Nanobody design against a stage 0 sporulation protein A homolog

The target is the stage 0 sporulation protein A homolog from Eubacteriales: MKIAICDDDKNELFRILSVLADYQTQRNIEFSYKPFDNSTELASNLLQEHYDIYLLDVVMPGLNGIELAKEIRSSDKAADIIFLTSSPEFAVESYTVKASNYLVKPV

The starting nanobody, numbered sequentially along its chain, is: QVQLVESGGGLVQAGGSLRLSCAASGRTSSIYIMGWFRQAPGKERESVAAINRDDGSTHYADSVKGRFTISRDNSKNTVYLQMNSLKPEDTAVYYCAALVRDPNGFITGPAYWGQGTQVTVSS

Modelled complex:
Amino acid sequence: MKIAICDDDKNELFRILSVLADYQTQRNIEFSYKPFDNSTELASNLLQEHYDIYLLDVVMPGLNGIELAKEIRSSDKAADIIFLTSSPEFAVESYTVKASNYLVKPV
Amino acid sequence: QVQLVESGGGLVQAGGSLRLSCAASGRTSSIYIMGWFRQAPGKERESVAAINRDDGSTHYADSVKGRFTISRDNSKNTVYLQMNSLKPEDTAVYYCAALVRDPNGFITGPAYWGQGTQVTVSS
């Protein structure tokens, strides 16, 4: 199982990675994940890699999380997309990309 | 595989300082992030501070910002946690942790953990 994590805020990205590392240790579950601090870099990476789960911030410069999710959905209808954001106002838009969940920080 | 050894714990009065060290050995070139977690009696383990090995960027828990500083010496594969202005609520076992990545940039396994070092802050 492969997870992509995208958040342009490096402090928040490290916080998410710390939570995942602790979860893997406590549950003894094998999964792999790759962090991105640039949404355009993740979008370009989709030409080479496929992920089962996407953890996305919504508000990002350039390609925002909703726009990035639309890019993902153009080639992958089955992947789980989860938004982690401080901005609850985009929850309705998350339905347009069939997001699995929309979580408001702090989680 | 990576092995982590913590040192520098002890007993200190409130307002005092301690410096923790975590030395990594083994396949240390694969380390992506090193950091510190702590666990107080009866509480869940929590993140304290982390440092990215490549670019040196840092993260701190809100409860320790301004008092704790994480730093690295990549030539010794060691990270440090300078703990200043210590409070009784900082009392915990402090664990060093390392996240490793494969050549493709994936983090594929659980974190490596040290055995922990006790920090006790008396009033």

All structures and binding effects here are computed, not measured.

Round 1 tries S57R in CDR2, where the serine grazes target K10. The substitution lowers predicted affinity, so the starting design remains the template. The variant has no reliable modelled pose, so repulsion between the arginine and K10 is only a guess.

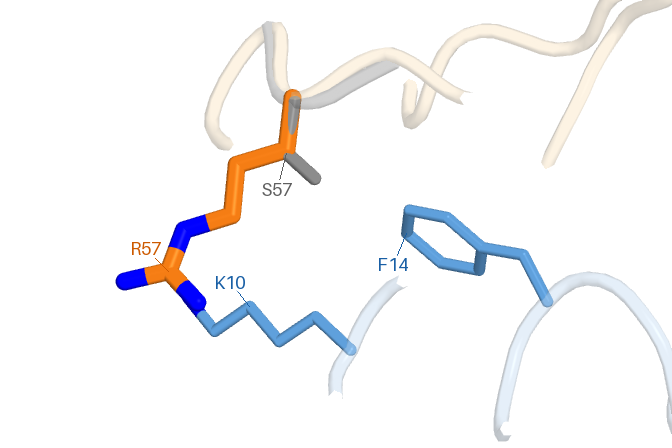
S57R near target K10 and F14, with the variant laid onto the earlier pose (old side chain gray, new one orange, target residues blue). Dashes in these pictures mark polar contacts in a single prediction; the text counts only contacts that most of the models share.

Round 2 tries H59F in CDR2. The histidine lies against target F14 and R15 and hydrogen-bonds to the N11 backbone. Should the binder carry H59F, its predicted affinity rises sharply, and this becomes the template. The phenylalanine gives up the hydrogen bond but rests against all three residues, suggesting that this patch values a nonpolar ring more.

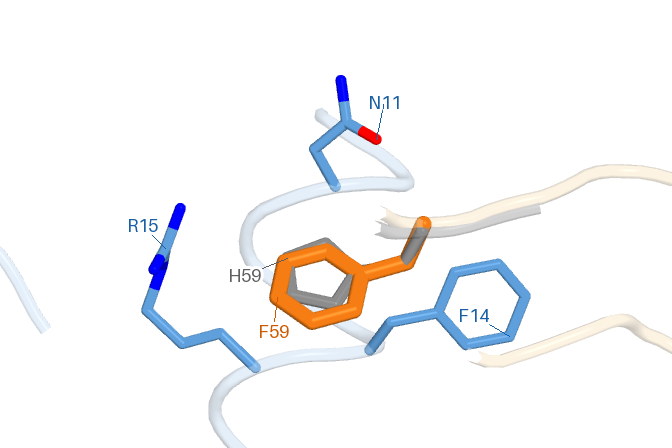
H59F with target N11, F14 and R15.

Round 3 tests I107M in CDR3, where the isoleucine touches target Y33 and shares a backbone hydrogen bond with it. Swapping in methionine leaves a weaker predicted binder. It keeps both interactions and adds target L17 and P35, so contacts do not explain the loss. Isoleucine's branched side chain may better support the backbone pairing.

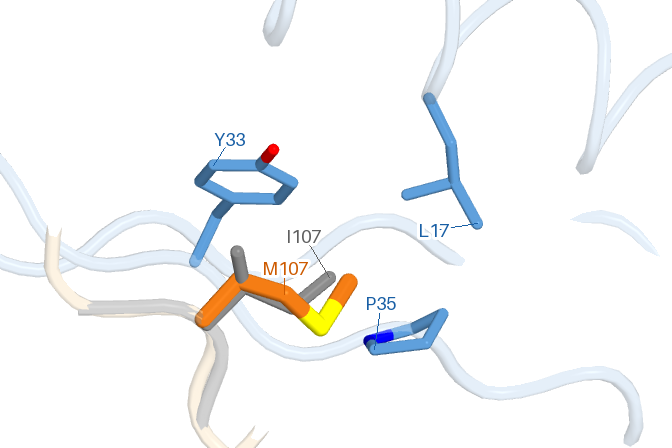
I107M with target L17, Y33 and P35.

Round 4 makes F106W in CDR3, replacing a ring that sits against target K2, K34, E49 and Y51. Predicted affinity is about unchanged, and the template stays. Tryptophan also reaches target S32 and Y33 and hydrogen-bonds to E49, apparently to little benefit.

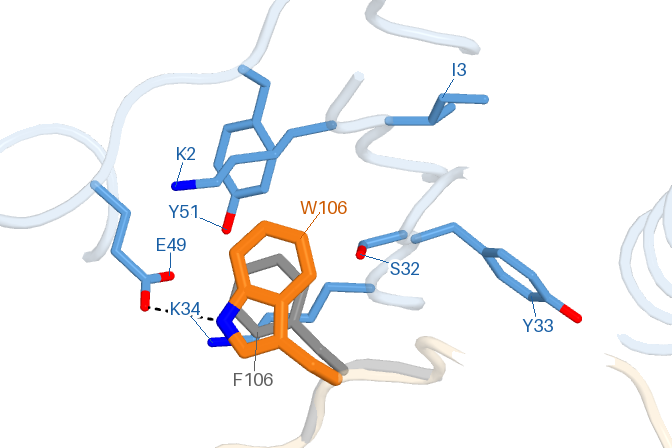
F106W with target K2, S32, Y33, K34, E49 and Y51.

Round 5 combines Y32V+G105D. Binder Y32 in CDR1 rests on target P35, and G105 in CDR3 skims target Y33, K34 and P35. With this pair, predicted affinity falls steeply. The valine makes no lasting contact, and the aspartate only brushes target Y33 and K34. Losing either the ring or the glycine's flexibility could be responsible.

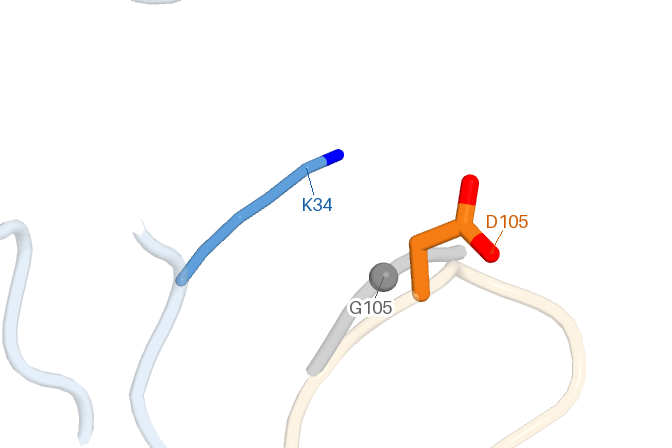
G105D beside target K34.

Round 6 tries I107F, replacing the isoleucine paired with target Y33. The swap gives a weaker predicted binder. Phenylalanine keeps the backbone bond and the Y33 contact, but binder Y32 loses target P35, so the larger side chain may disturb its neighbors.

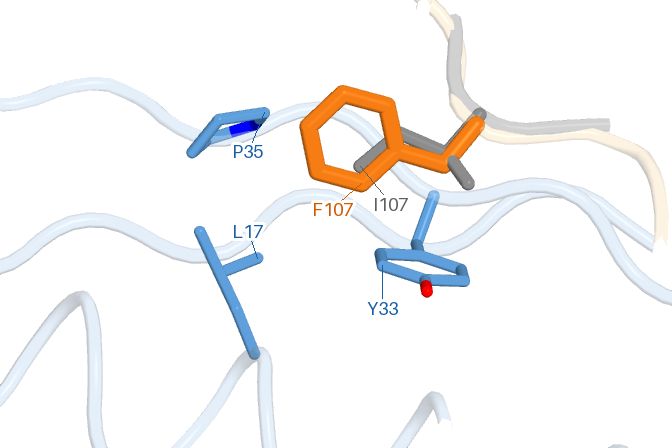
I107F with target L17, Y33 and P35.

Round 7 makes Y32N+I33E in CDR1, where the old residues lean on target P35 and F14, respectively. Together they lower predicted affinity. The asparagine has no stable contact, and the glutamate only grazes target F14 and L17. Polar groups probably suit this nonpolar surface poorly, though the two effects cannot be separated.

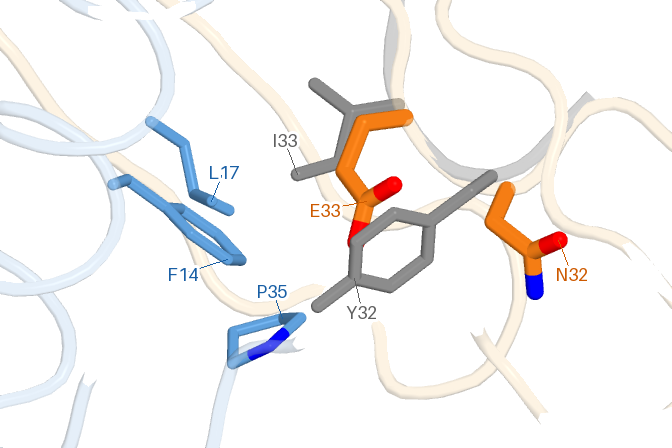
Y32N+I33E with target F14, L17 and P35.

Round 8 tests T58M in CDR2, at a threonine just within reach of target N11 and F14. Predicted affinity holds roughly steady, and the template is kept. Methionine is equally peripheral, which probably explains the indifference.

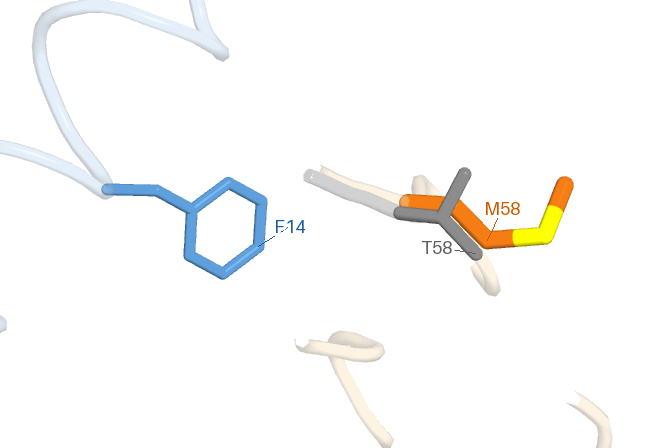
T58M near target F14.

Round 9 brings N52R to CDR2, where the asparagine brushes target F14. The result is an about equally good predicted binder, and it is not carried forward. Arginine lies against F14 and forms a salt bridge with target D37, but also approaches the positive target K10. Attraction and repulsion may cancel.

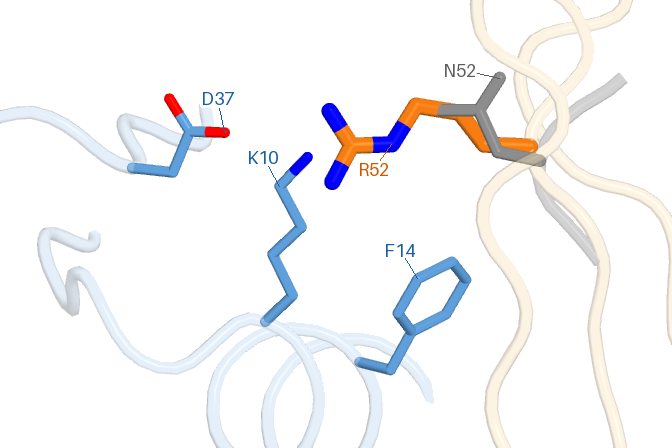
N52R with target K10, F14 and D37.

Round 10 tries F59I, removing the ring that covers target N11, F14 and R15. This lowers predicted affinity. Isoleucine touches the same residues, while binder F37 loses target S18. Hydrophobicity alone seems insufficient here, and a flat ring probably fits better.

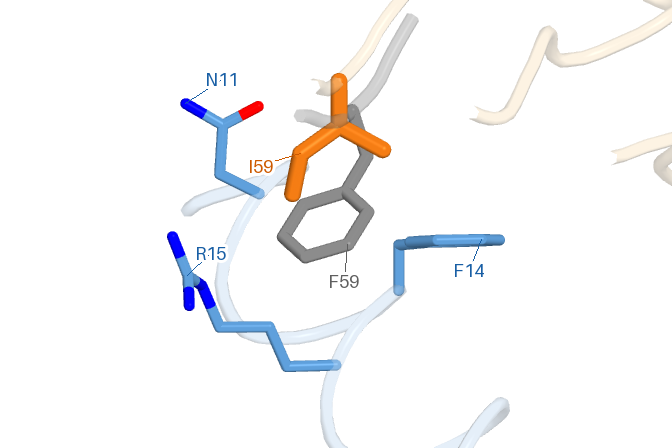
F59I with target N11, F14 and R15.

Round 11 makes G35L in CDR1, at a glycine with no lasting target contact. With leucine there, predicted affinity rises, and the variant becomes the template. The new side chain meets target S18, and binder Y32 gains target L17. Leucine likely fills an empty space beside the target helix.

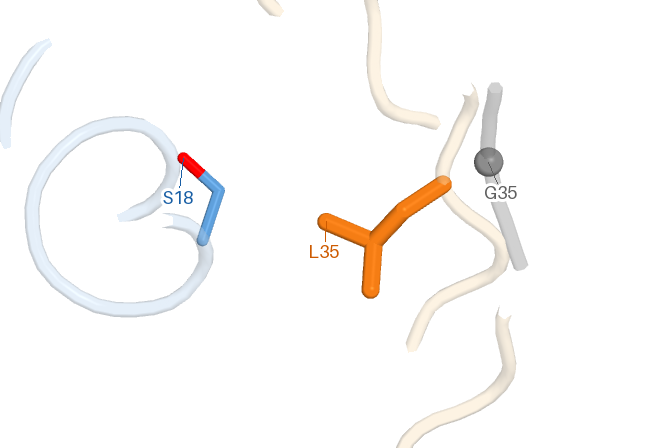
G35L with target S18.

Round 12 combines L35Q+F59D, replacing the leucine on target S18 and the ring on target N11, F14 and R15. The pair leaves a much weaker predicted binder. Glutamine only skims target S18 and A21. Aspartate forms a salt bridge with R15 and a hydrogen bond to S18, but binder R45 loses its salt bridge with target D22. The new polar bonds apparently cannot replace the nonpolar packing, though neither substitution is isolated.

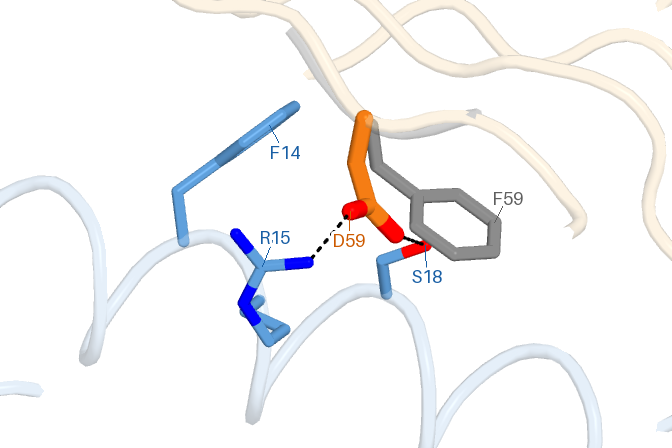
F59D with target F14, R15 and S18, with the old binder laid onto the new pose.

Round 13 tests D55A+F106Y. Binder D55 in CDR2 forms a salt bridge with target K10, and F106 contacts target K2, K34, E49 and Y51. The combination lowers predicted affinity. Alanine loses the bridge, while tyrosine keeps the ring's contacts and hydrogen-bonds to E49. Binder L35 and F37 also leave target S18. The lost bridge is a plausible cause, but D55A is not tested alone.

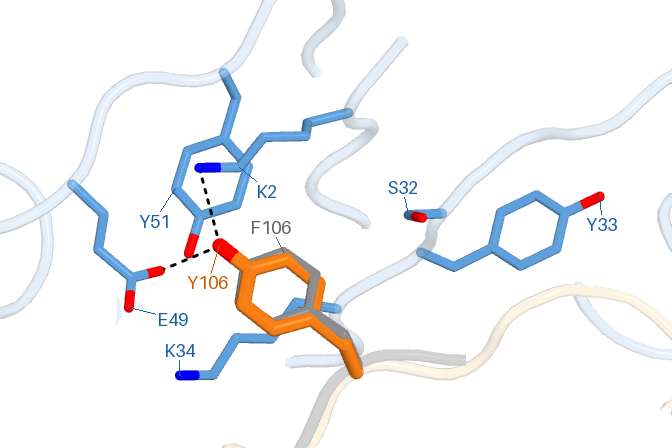
F106Y with target K2, S32, Y33, K34, E49 and Y51.

Round 14 tries F106N, removing the ring from target K2, K34, E49 and Y51. Predicted affinity holds about steady, and the template stays. Asparagine keeps only K34, suggesting that the ring contributes less than its broad contact implies.

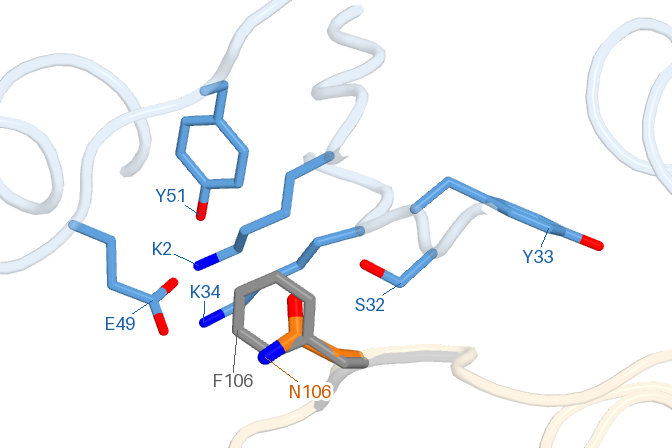
F106N with target K2, S32, Y33, K34, E49 and Y51.

Round 15 makes T108I+G109I in CDR3. The threonine lightly touches target F31 and S32, and the glycine target Q24. Swapping in both leaves a far weaker predicted binder. Binder I108 finds no stable contact, and I109 presses against target Q24 and Y33. Two bulky side chains may strain the loop, although the contacts do not settle the cause.

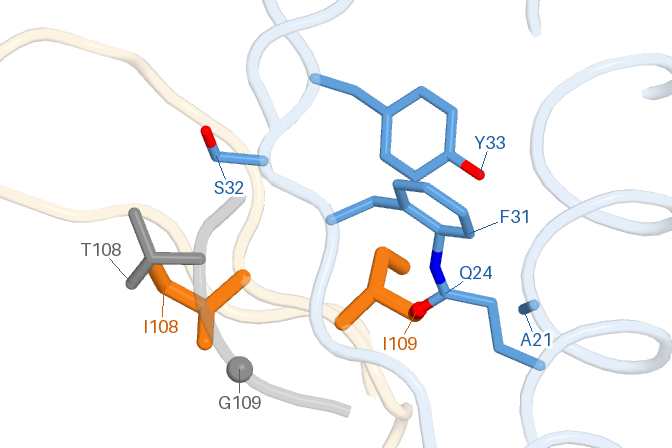
T108I+G109I with target A21, Q24, F31, S32 and Y33.

Round 16 tests I107Y, again at the isoleucine bonded to the target Y33 backbone. It lowers predicted affinity. Tyrosine keeps that bond and touches target Y33 and P35, while binder Y32 loses target L17 and P35. Like methionine and phenylalanine, it may fit this space less well than compact isoleucine.

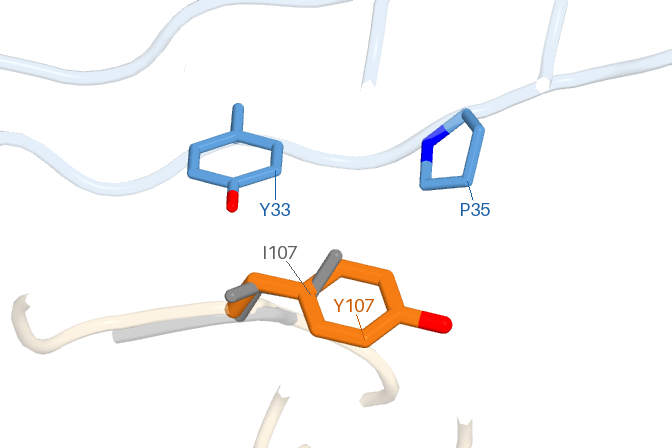
I107Y with target Y33 and P35.

Round 17 combines R101K+P110L in CDR3. The arginine has no steady target contact, and the proline grazes target Q24. Should the binder carry both, its predicted affinity rises, and this becomes the template. Lysine settles against target P35 and leucine against Q24. Either added contact could help, as could freeing the backbone from proline.

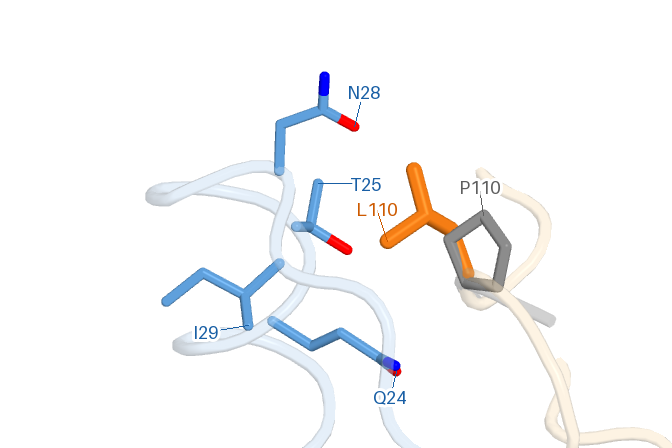
P110L with target Q24, T25, N28 and I29.

Round 18 repeats F106W on the new template, where the phenylalanine still touches target K2, K34, E49 and Y51. It leaves an about equally good predicted binder and is not kept. Tryptophan adds target S32 and Y33, while binder T108 loses S32. The position again seems insensitive to size.

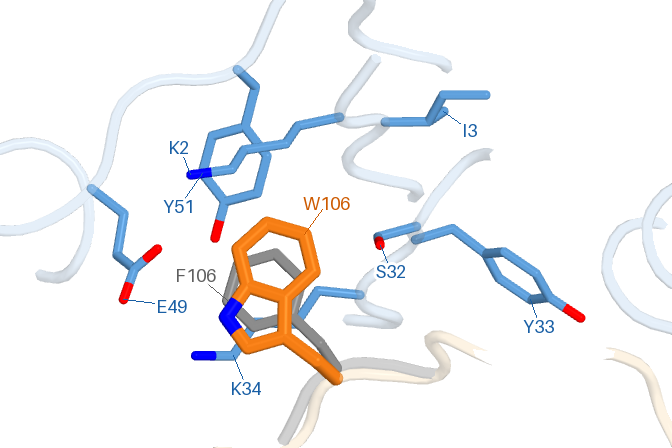
F106W on the updated template, with target K2, S32, Y33, K34, E49 and Y51.

Round 19 tries N104R in CDR3, where the backbone hydrogen-bonds to target K34. Predicted affinity is about unchanged, and the template stays. Arginine keeps that bond and adds a salt bridge with target E49, which may be worth little if exposed to water.

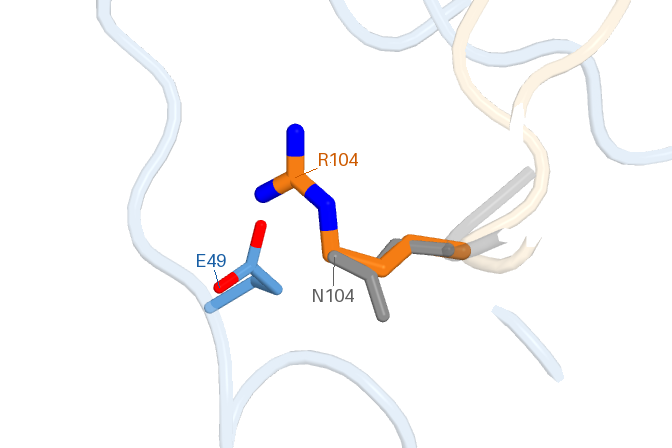
N104R with target E49.

The best design carries G35L+H59F+R101K+P110L. It has a confidently modelled interface and far higher predicted affinity than the start: QVQLVESGGGLVQAGGSLRLSCAASGRTSSIYIMLWFRQAPGKERESVAAINRDDGSTFYADSVKGRFTISRDNSKNTVYLQMNSLKPEDTAVYYCAALVKDPNGFITGLAYWGQGTQVTVSS

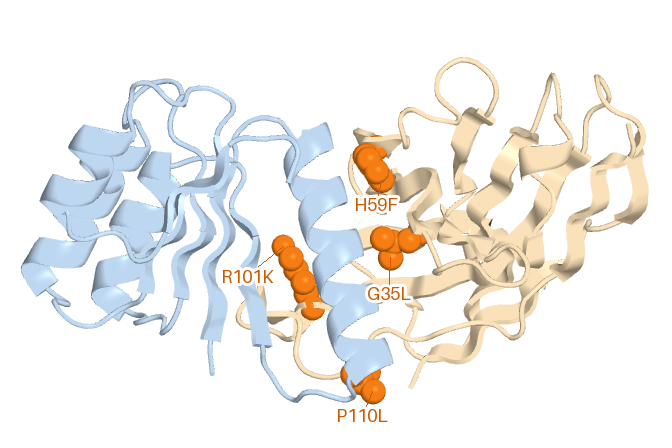
The final complex, with the target pale blue, the binder pale orange and side chains that differ from the start as orange spheres.

Along the target helix, the predictions favor nonpolar packing: phenylalanine at binder position 59 over target N11, F14 and R15, and leucine at 35 against target S18. Binder Y32 and I33 cover target F14, L17 and P35 between them, and binder D55 and R45 form salt bridges with target K10 and D22. These look worth keeping, though none is tested alone.

Along the target strand, the predictions favor isoleucine at binder 107, with its backbone bonded to target Y33. Binder K101 and L110, against target P35 and Q24, are favored as a pair. Binder positions 52, 58, 104 and 106 tolerate the single substitutions tried, but their extra contacts and polar bonds bring no clear gain.

The predictions argue against arginine at binder 57, isoleucine at 59, and methionine or aromatic rings at 107. They also disfavor the paired changes that make binder 32 and 33 or 35 and 59 polar, and those that replace G105 or G109.